# Binding a tryptophan-centred site on a Chloroflexota nucleotidyltransferase domain protein

A helical tryptophan, flanked by other nonpolar side chains, marked the site on the target, a nucleotidyltransferase domain-containing protein from Chloroflexota. The binder was a helical minibinder of 69 residues. All structures and binding changes described here were computed, and none was confirmed by measurement.

Target sequence: MLQQQTRREKHMKWLRHSLTRTSPILEDRLSRAKKTAHQVARLLKENYDVNRVRLFGSLLHPDQFHADSDVDLAVEGLTMANYWDALADVLFFDSEFIIDLVDPETCPSAIWDIVEREGVDL

Starting binder: SAKEIYEFFMDVAERVYKKHGIPEEDYEEMKEEARDIYEEYKETGDEKKLMRELKKLYFKYVLKAKARQ

Here is the predicted structure of the unmutated complex.
Amino acid sequence: MLQQQTRREKHMKWLRHSLTRTSPILEDRLSRAKKTAHQVARLLKENYDVNRVRLFGSLLHPDQFHADSDVDLAVEGLTMANYWDALADVLFFDSEFIIDLVDPETCPSAIWDIVEREGVDL
Amino acid sequence: SAKEIYEFFMDVAERVYKKHGIPEEDYEEMKEEARDIYEEYKETGDEKKLMRELKKLYFKYVLKAKARQ
Repeated sequence: MLQQQTRREKHMKWLRHSLTRTSPILEDRLSRAKKTAHQVARLLKENYDVNRVRLFGSLLHPDQFHADSDVDLAVEGLTMANYWDALADVLFFDSEFIIDLVDPETCPSAIWDIVEREGVDL
Repeated sequence: SAKEIYEFFMDVAERVYKKHGIPEEDYEEMKEEARDIYEEYKETGDEKKLMRELKKLYFKYVLKAKARQ
């Protein structure tokens, strides 16, 4: 347990260092993408009373983050009646980023496994 | 139900069309594709596939709308 937590802490430090070394422009874009993710999570929680919103995908992996990278969000607790309205609000959210929204009912299991393994609560 | 999923989709898609000034030809194409997806559902009964395919279509349609802005 302590040894695993120390490795995770070391990994997170390496990740932050790698982001700083790769590109100032890309680092700034990554920061803006994460801010956008938090804003969209708040929209979903406030307007649609969702249970949980997590960030996953390339924003968590700086070696995978590119100028064209989507903001990948996972949501739990959307009702079917609200689903398309919520998706429209998210997709039309005023930002430079394309936001991809997944949910446990329709998401391929391989993708949802990634969300469960690596997703970060917002 | 699957019918409710489809009806909600079509209602919101129409509101997106009107709000964002999407070309009529793109909107008509989207409606045809959505109808085809729903007809396939009626043959298979696969509600999860219906939702996945409508989501892909919706994403494609909305991205076209954003690109025109």

Binder helices 1 and 3 enclosed target Trp84, with target Met80 and Thr106 at one end of the interface and Leu91 and Phe92 at the other. Below, residues numbered 80 or higher belong to the target and the rest to the binder. Each variant was compared with the parent sequence, the best design at that point.

## The Trp84 core and its flanks

F9M+R52Q replaced Phe9 in helix 1, which lay against target Trp84, and Arg52 in helix 3, which rested on target Thr106. According to the structural model, the pair increased binding, and it became the parent sequence. Met9 still met Trp84, while Gln52 added a hydrogen bond to the Thr106 backbone. That bond may have helped, but neither mutation was tested alone.

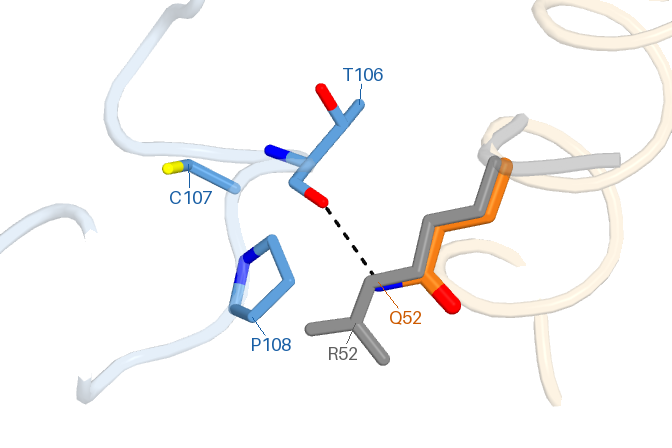
R52Q beside target Thr106, Cys107 and Pro108, with the old side chain gray, the new one orange and target residues blue. Here and below, any dashes link polar atoms that lie close in one sampled model; the text follows the consensus of the predictions, so the two can differ.

H20Y enlarged a helix 1 ring that leaned on target Phe92. It pushed predicted binding sharply downward and was dropped. No reliable bound structure emerged, so a poor fit of the longer ring is only a guess.

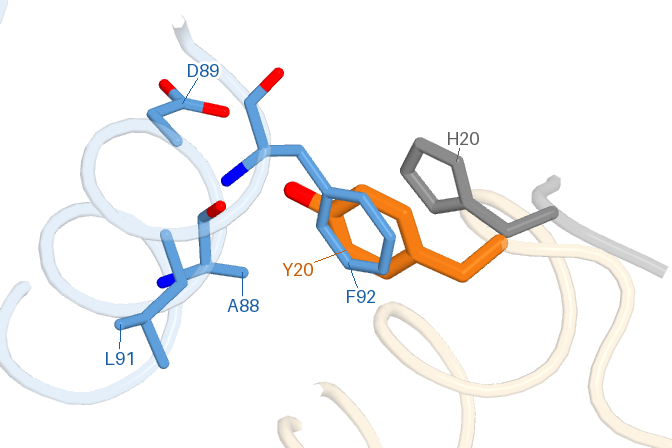
H20Y, overlaid on the parent pose, near target Leu91 and Phe92.

K55Y+L63S altered helix 3. Lys55 lay along target Trp84, hydrogen-bonded to Tyr83 and the Leu101 backbone, and formed a salt bridge with Asp103; Leu63 only grazed Leu91. With both mutations, the modelled binder appeared to bind far less tightly and could not be placed with confidence. Tyrosine cannot replace lysine's charge, a plausible cause, though Ser63 may have contributed.

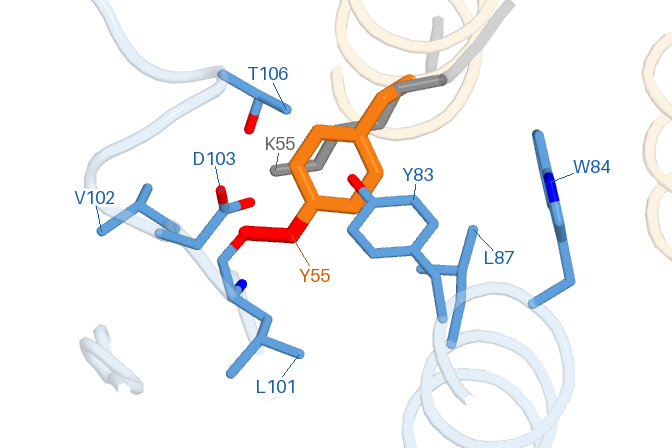
K55Y among target Tyr83, Trp84, Leu101 and Asp103.

## Helix 3 at the Thr106 end

M51L changed a residue nestled among target Met80, Tyr83, Trp84 and Thr106. According to the model, it greatly decreased binding, leaving no dependable complex. Leucine is also nonpolar, so the likely problem was shape: its branched chain may not follow the path of flexible methionine.

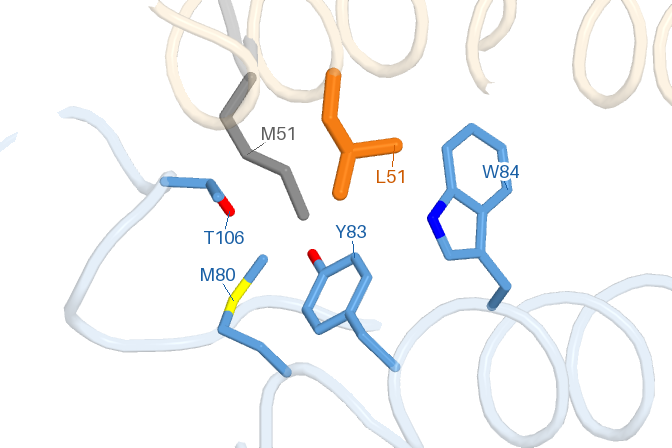
M51L with target Met80, Tyr83, Trp84 and Thr106.

Q52L removed the amide that bonded to the target's Thr106 backbone. This drove computed binding steeply downward, and the binder's position became uncertain. A leucine side chain cannot form hydrogen bonds, which probably mattered beside an accessible backbone group.

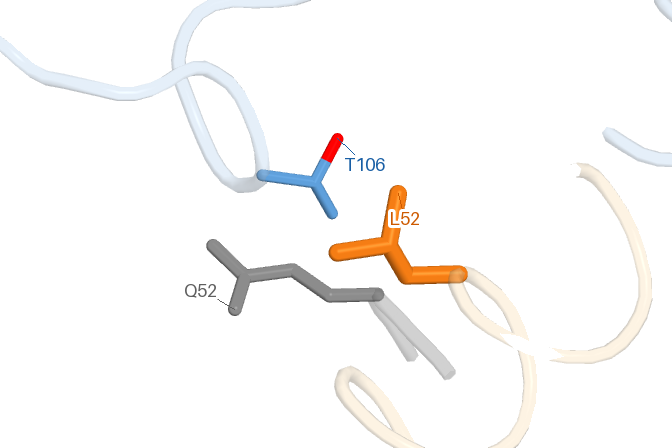
Q52L next to target Thr106.

Q52M+L54A replaced the same glutamine and shortened Leu54, which touched target Trp84. With these mutations, the binder was predicted to hold much less tightly, in no settled orientation. Losing the amide, the cover over the tryptophan, or both could explain this.

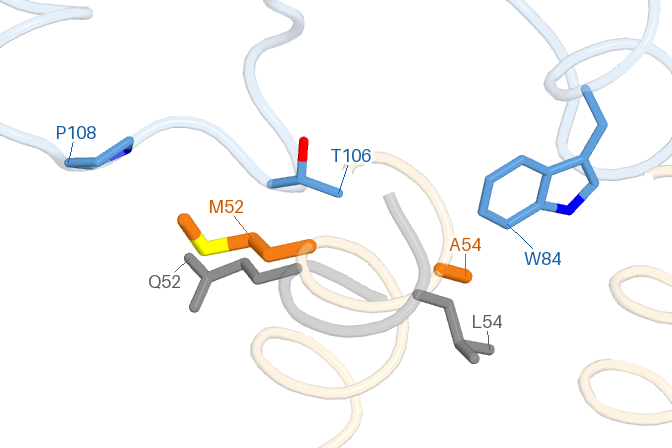
Q52M+L54A, superposed on the parent pose, with target Trp84, Thr106 and Pro108.

M51W+Q52T exchanged the methionine beside target Tyr83 and Trp84 and the glutamine on Thr106. The model showed a large decrease in binding and no trustworthy arrangement. Tryptophan may have been too bulky, or threonine too short to reach the target backbone.

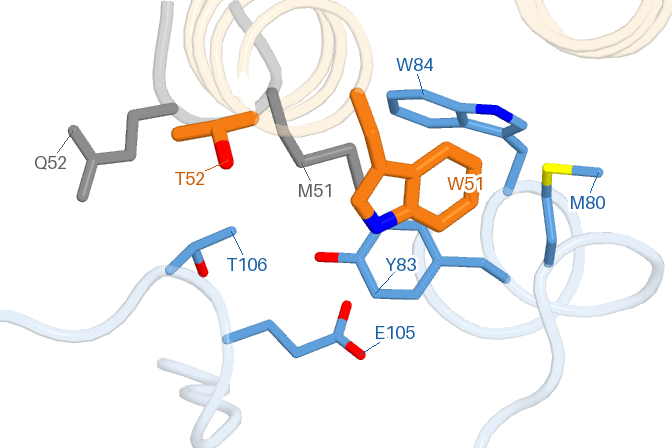
M51W+Q52T near target Met80, Tyr83, Trp84 and Thr106.

Q52F put an aromatic ring in place of the amide bonded to target Thr106. Basically, it pushed expected binding far downward. Phe52 lay against target Pro108 instead, and that nonpolar contact apparently did not make up for leaving Thr106.

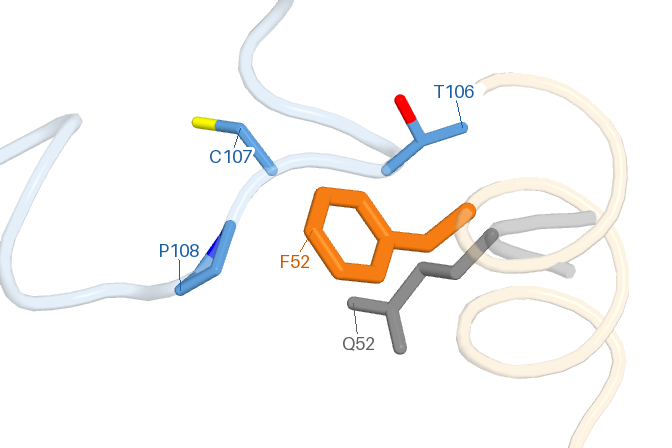
Q52F beside target Thr106, Cys107 and Pro108.

## Helix 3 along Leu87, Leu91 and Phe92

F59W+Q69N changed Phe59, seated on target Leu87 and Leu91, and the terminal Gln69, which brushed Phe92. In the prediction, this variant appeared to bind far less tightly and lacked a clear docking position. Crowding by the larger ring seemed plausible, but the two mutations were not separated.

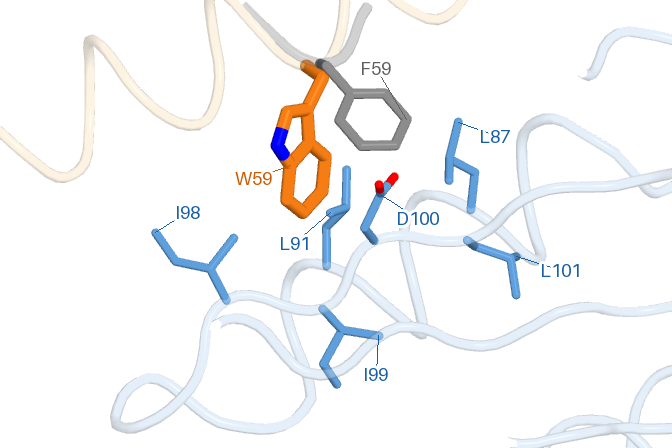
F59W, placed on the parent pose, near target Leu87, Leu91 and Ile98.

Y58E replaced a tyrosine that contacted target Trp84, Leu87 and Ala88 and hydrogen-bonded to the Trp84 backbone. According to the model, binding fell greatly, and no credible complex remained. Trading a broad ring for a charge probably suited this nonpolar patch poorly, since burying a carboxylate is costly.

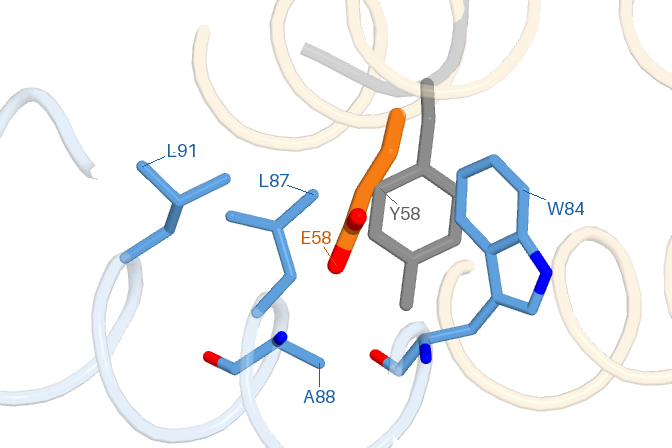
Y58E, overlaid on the parent pose, with target Trp84, Leu87 and Ala88.

F59Y+K66E added a hydroxyl to the ring on target Leu87 and Leu91 and reversed the charge of Lys66, which lay on Phe92 and bonded to the Leu91 backbone. The pair sent predicted binding sharply downward, with the geometry unresolved. Either a buried hydroxyl or the lost backbone bond could have been responsible.

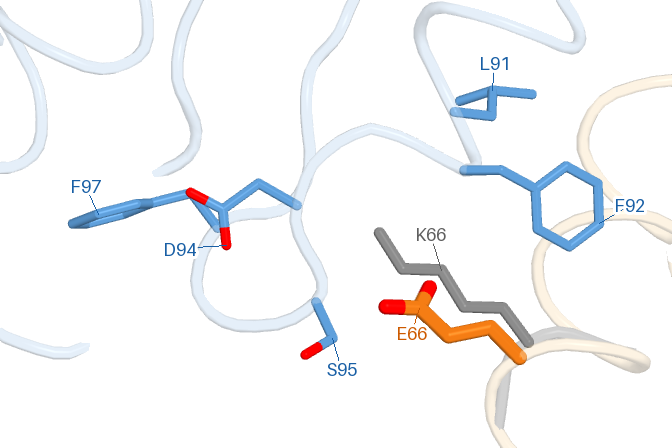
K66E from the double variant, set on the parent pose, near target Leu91, Phe92 and Asp94.

K66E alone changed that lysine on target Leu91 and Phe92 while retaining Phe59. The modelled binder again appeared to bind much less tightly and had no reliable placement, so this mutation sufficed for a large loss. Glutamate cannot donate a hydrogen bond to a backbone carbonyl, and nearby target Asp94 may have repelled it.

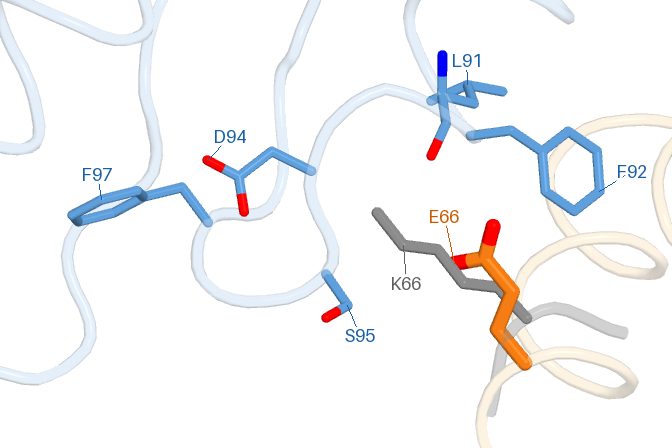
K66E alone, set on the parent pose, near target Leu91, Phe92 and Asp94.

## Both helices around Trp84

L54Y put a larger, aromatic residue where leucine met target Trp84. The structural model indicated greatly decreased binding and offered no convincing complex. The space beside the tryptophan may have been too tight for a rigid ring.

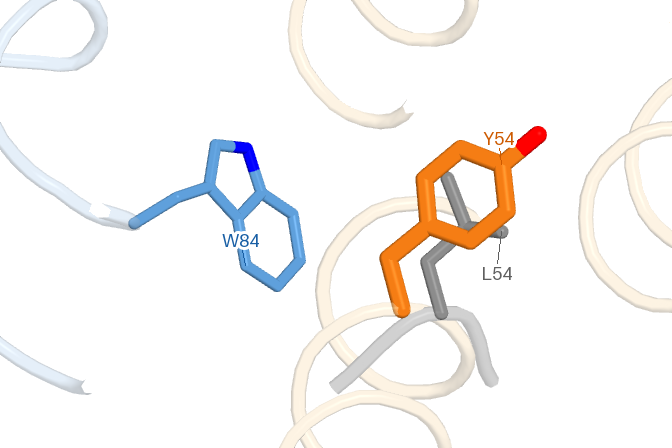
L54Y, superposed on the parent pose, beside target Trp84.

K55L+F59L replaced the lysine linked to target Tyr83, Trp84, Leu101 and Asp103 and the ring on Leu87 and Leu91. Together they pushed computed binding far downward. Leu55 kept only Trp84, and Leu59 only Leu87. The binder also shifted: helix 1 lost contacts with Met80 and Asp85 but gained others with Trp84 and Ala88, plus a salt bridge from Lys19 to target Asp89. These gains evidently did not offset the losses.

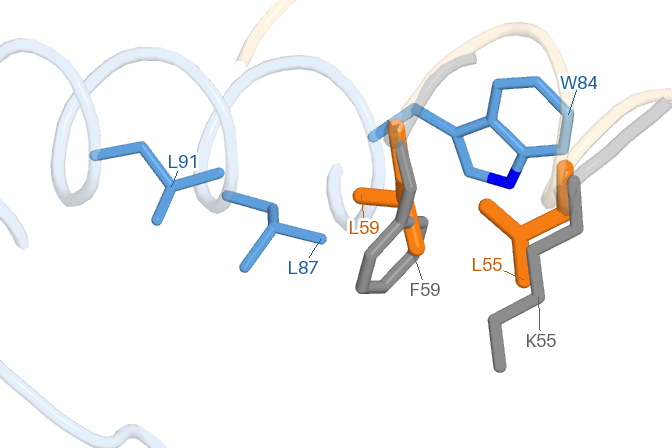
K55L+F59L with target Trp84, Leu87 and Leu91, the parent binder overlaid on the new pose.

V12L+L63Q enlarged Val12, which sat against target Trp84 and Asp85, and made Leu63, at the fringe of Leu91, polar. The binder was expected to bind far less tightly, and its orientation was uncertain. Leu12 may have crowded the target helix, although Gln63 could not be excluded as a cause.

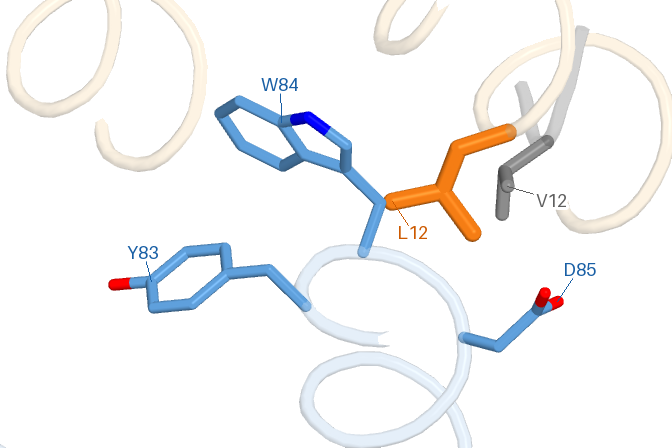
V12L, placed on the parent pose, near target Tyr83, Trp84 and Asp85.

M9F+K55Q restored phenylalanine where Met9 touched target Trp84 and neutralized the lysine paired with Asp103. According to the model, binding decreased greatly, with no well-defined complex. Because the starting binder had accommodated Phe9, the lost lysine was the likelier cause, but it was not isolated.

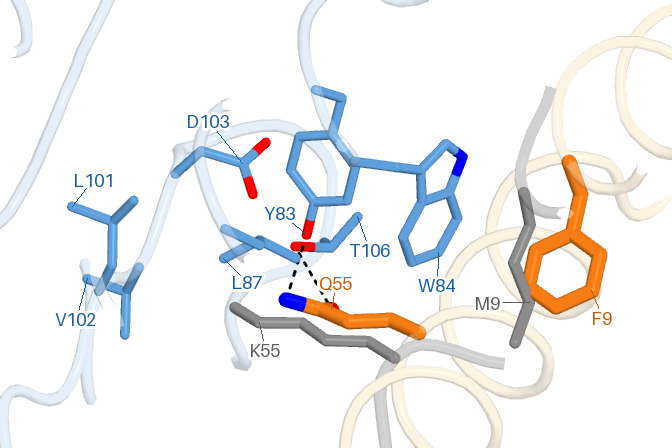
M9F+K55Q among target Tyr83, Trp84, Leu101 and Asp103.

V12A trimmed the helix 1 valine facing target Trp84 and Asp85. It pushed predicted binding strongly upward and joined the parent sequence. Ala12 touched only Trp84, while binder Val62 gained contact with Ala88 and Gln69 settled on Phe92. The smaller residue may have let the binder seat more closely, and alanine also favors helices more than valine does.

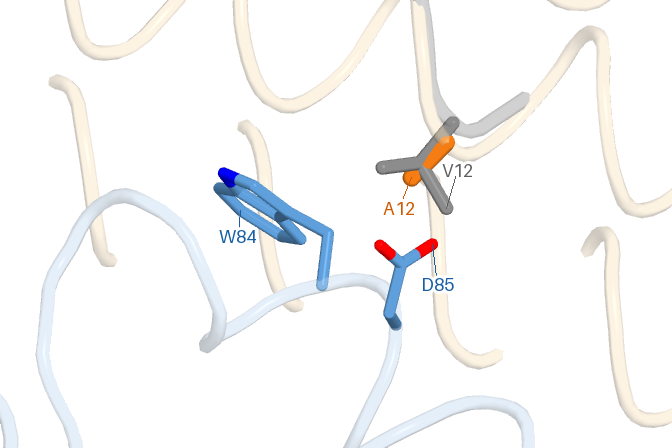
V12A against target Trp84 and Asp85.

Y58F removed the hydroxyl that bonded to the target's Trp84 backbone. With it, the modelled binder appeared to bind about as tightly, and the parent sequence kept Tyr58. Phe58 still contacted Trp84, Leu87 and Ala88. Taken with Y58E, this suggested that the ring mattered more than the hydrogen bond.

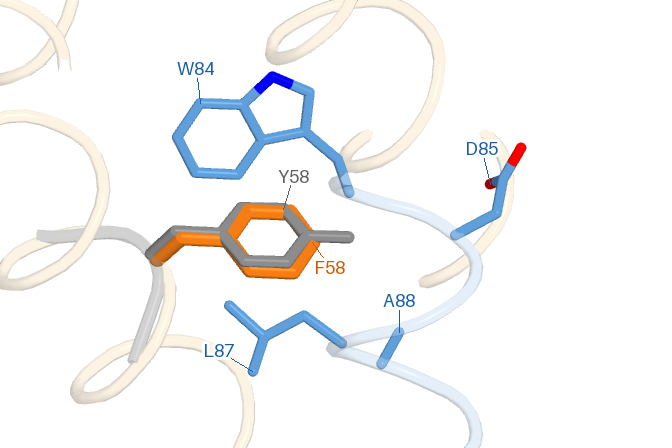
Y58F with target Trp84, Leu87 and Ala88.

## The whole interface

The best design carried F9M+V12A+R52Q. It was predicted to bind far better than the starting binder, and its interface was modelled with confidence.

Final binder: SAKEIYEFMMDAAERVYKKHGIPEEDYEEMKEEARDIYEEYKETGDEKKLMQELKKLYFKYVLKAKARQ

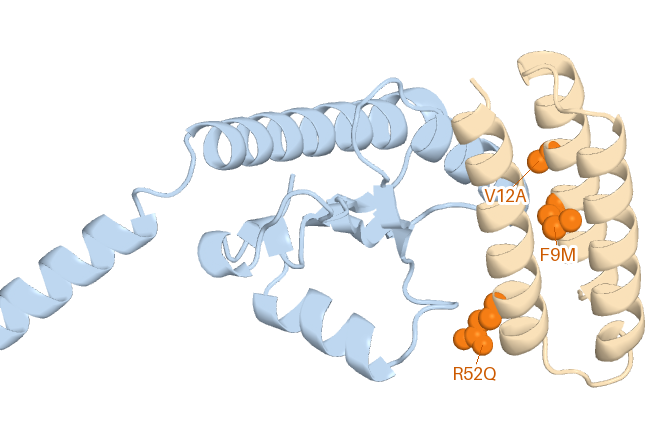
The final complex, with the target pale blue, the binder pale orange and side chains that differ from the start as orange spheres.

The predictions favored a closely fitted nonpolar enclosure for target Trp84: methionine at binder position 51, leucine at 54, tyrosine or phenylalanine at 58, and small alanine at 12. Met9 also lined it, though its own benefit was not established. Farther along, binder His20, Phe59 and Val62 covered the target's Leu91 and Phe92 patch.

Around that core, the predictions favored long polar side chains: Gln52 for the target's Thr106 backbone, Lys66 for the Leu91 backbone, and Lys55 for Asp103 and its neighbors, although Lys55 was only ever changed alongside another residue. They argued against nonpolar residues at 52, glutamate at 58 or 66, leucine at 51, tyrosine at 20 or 54, and probably added bulk at 12, 51 or 59.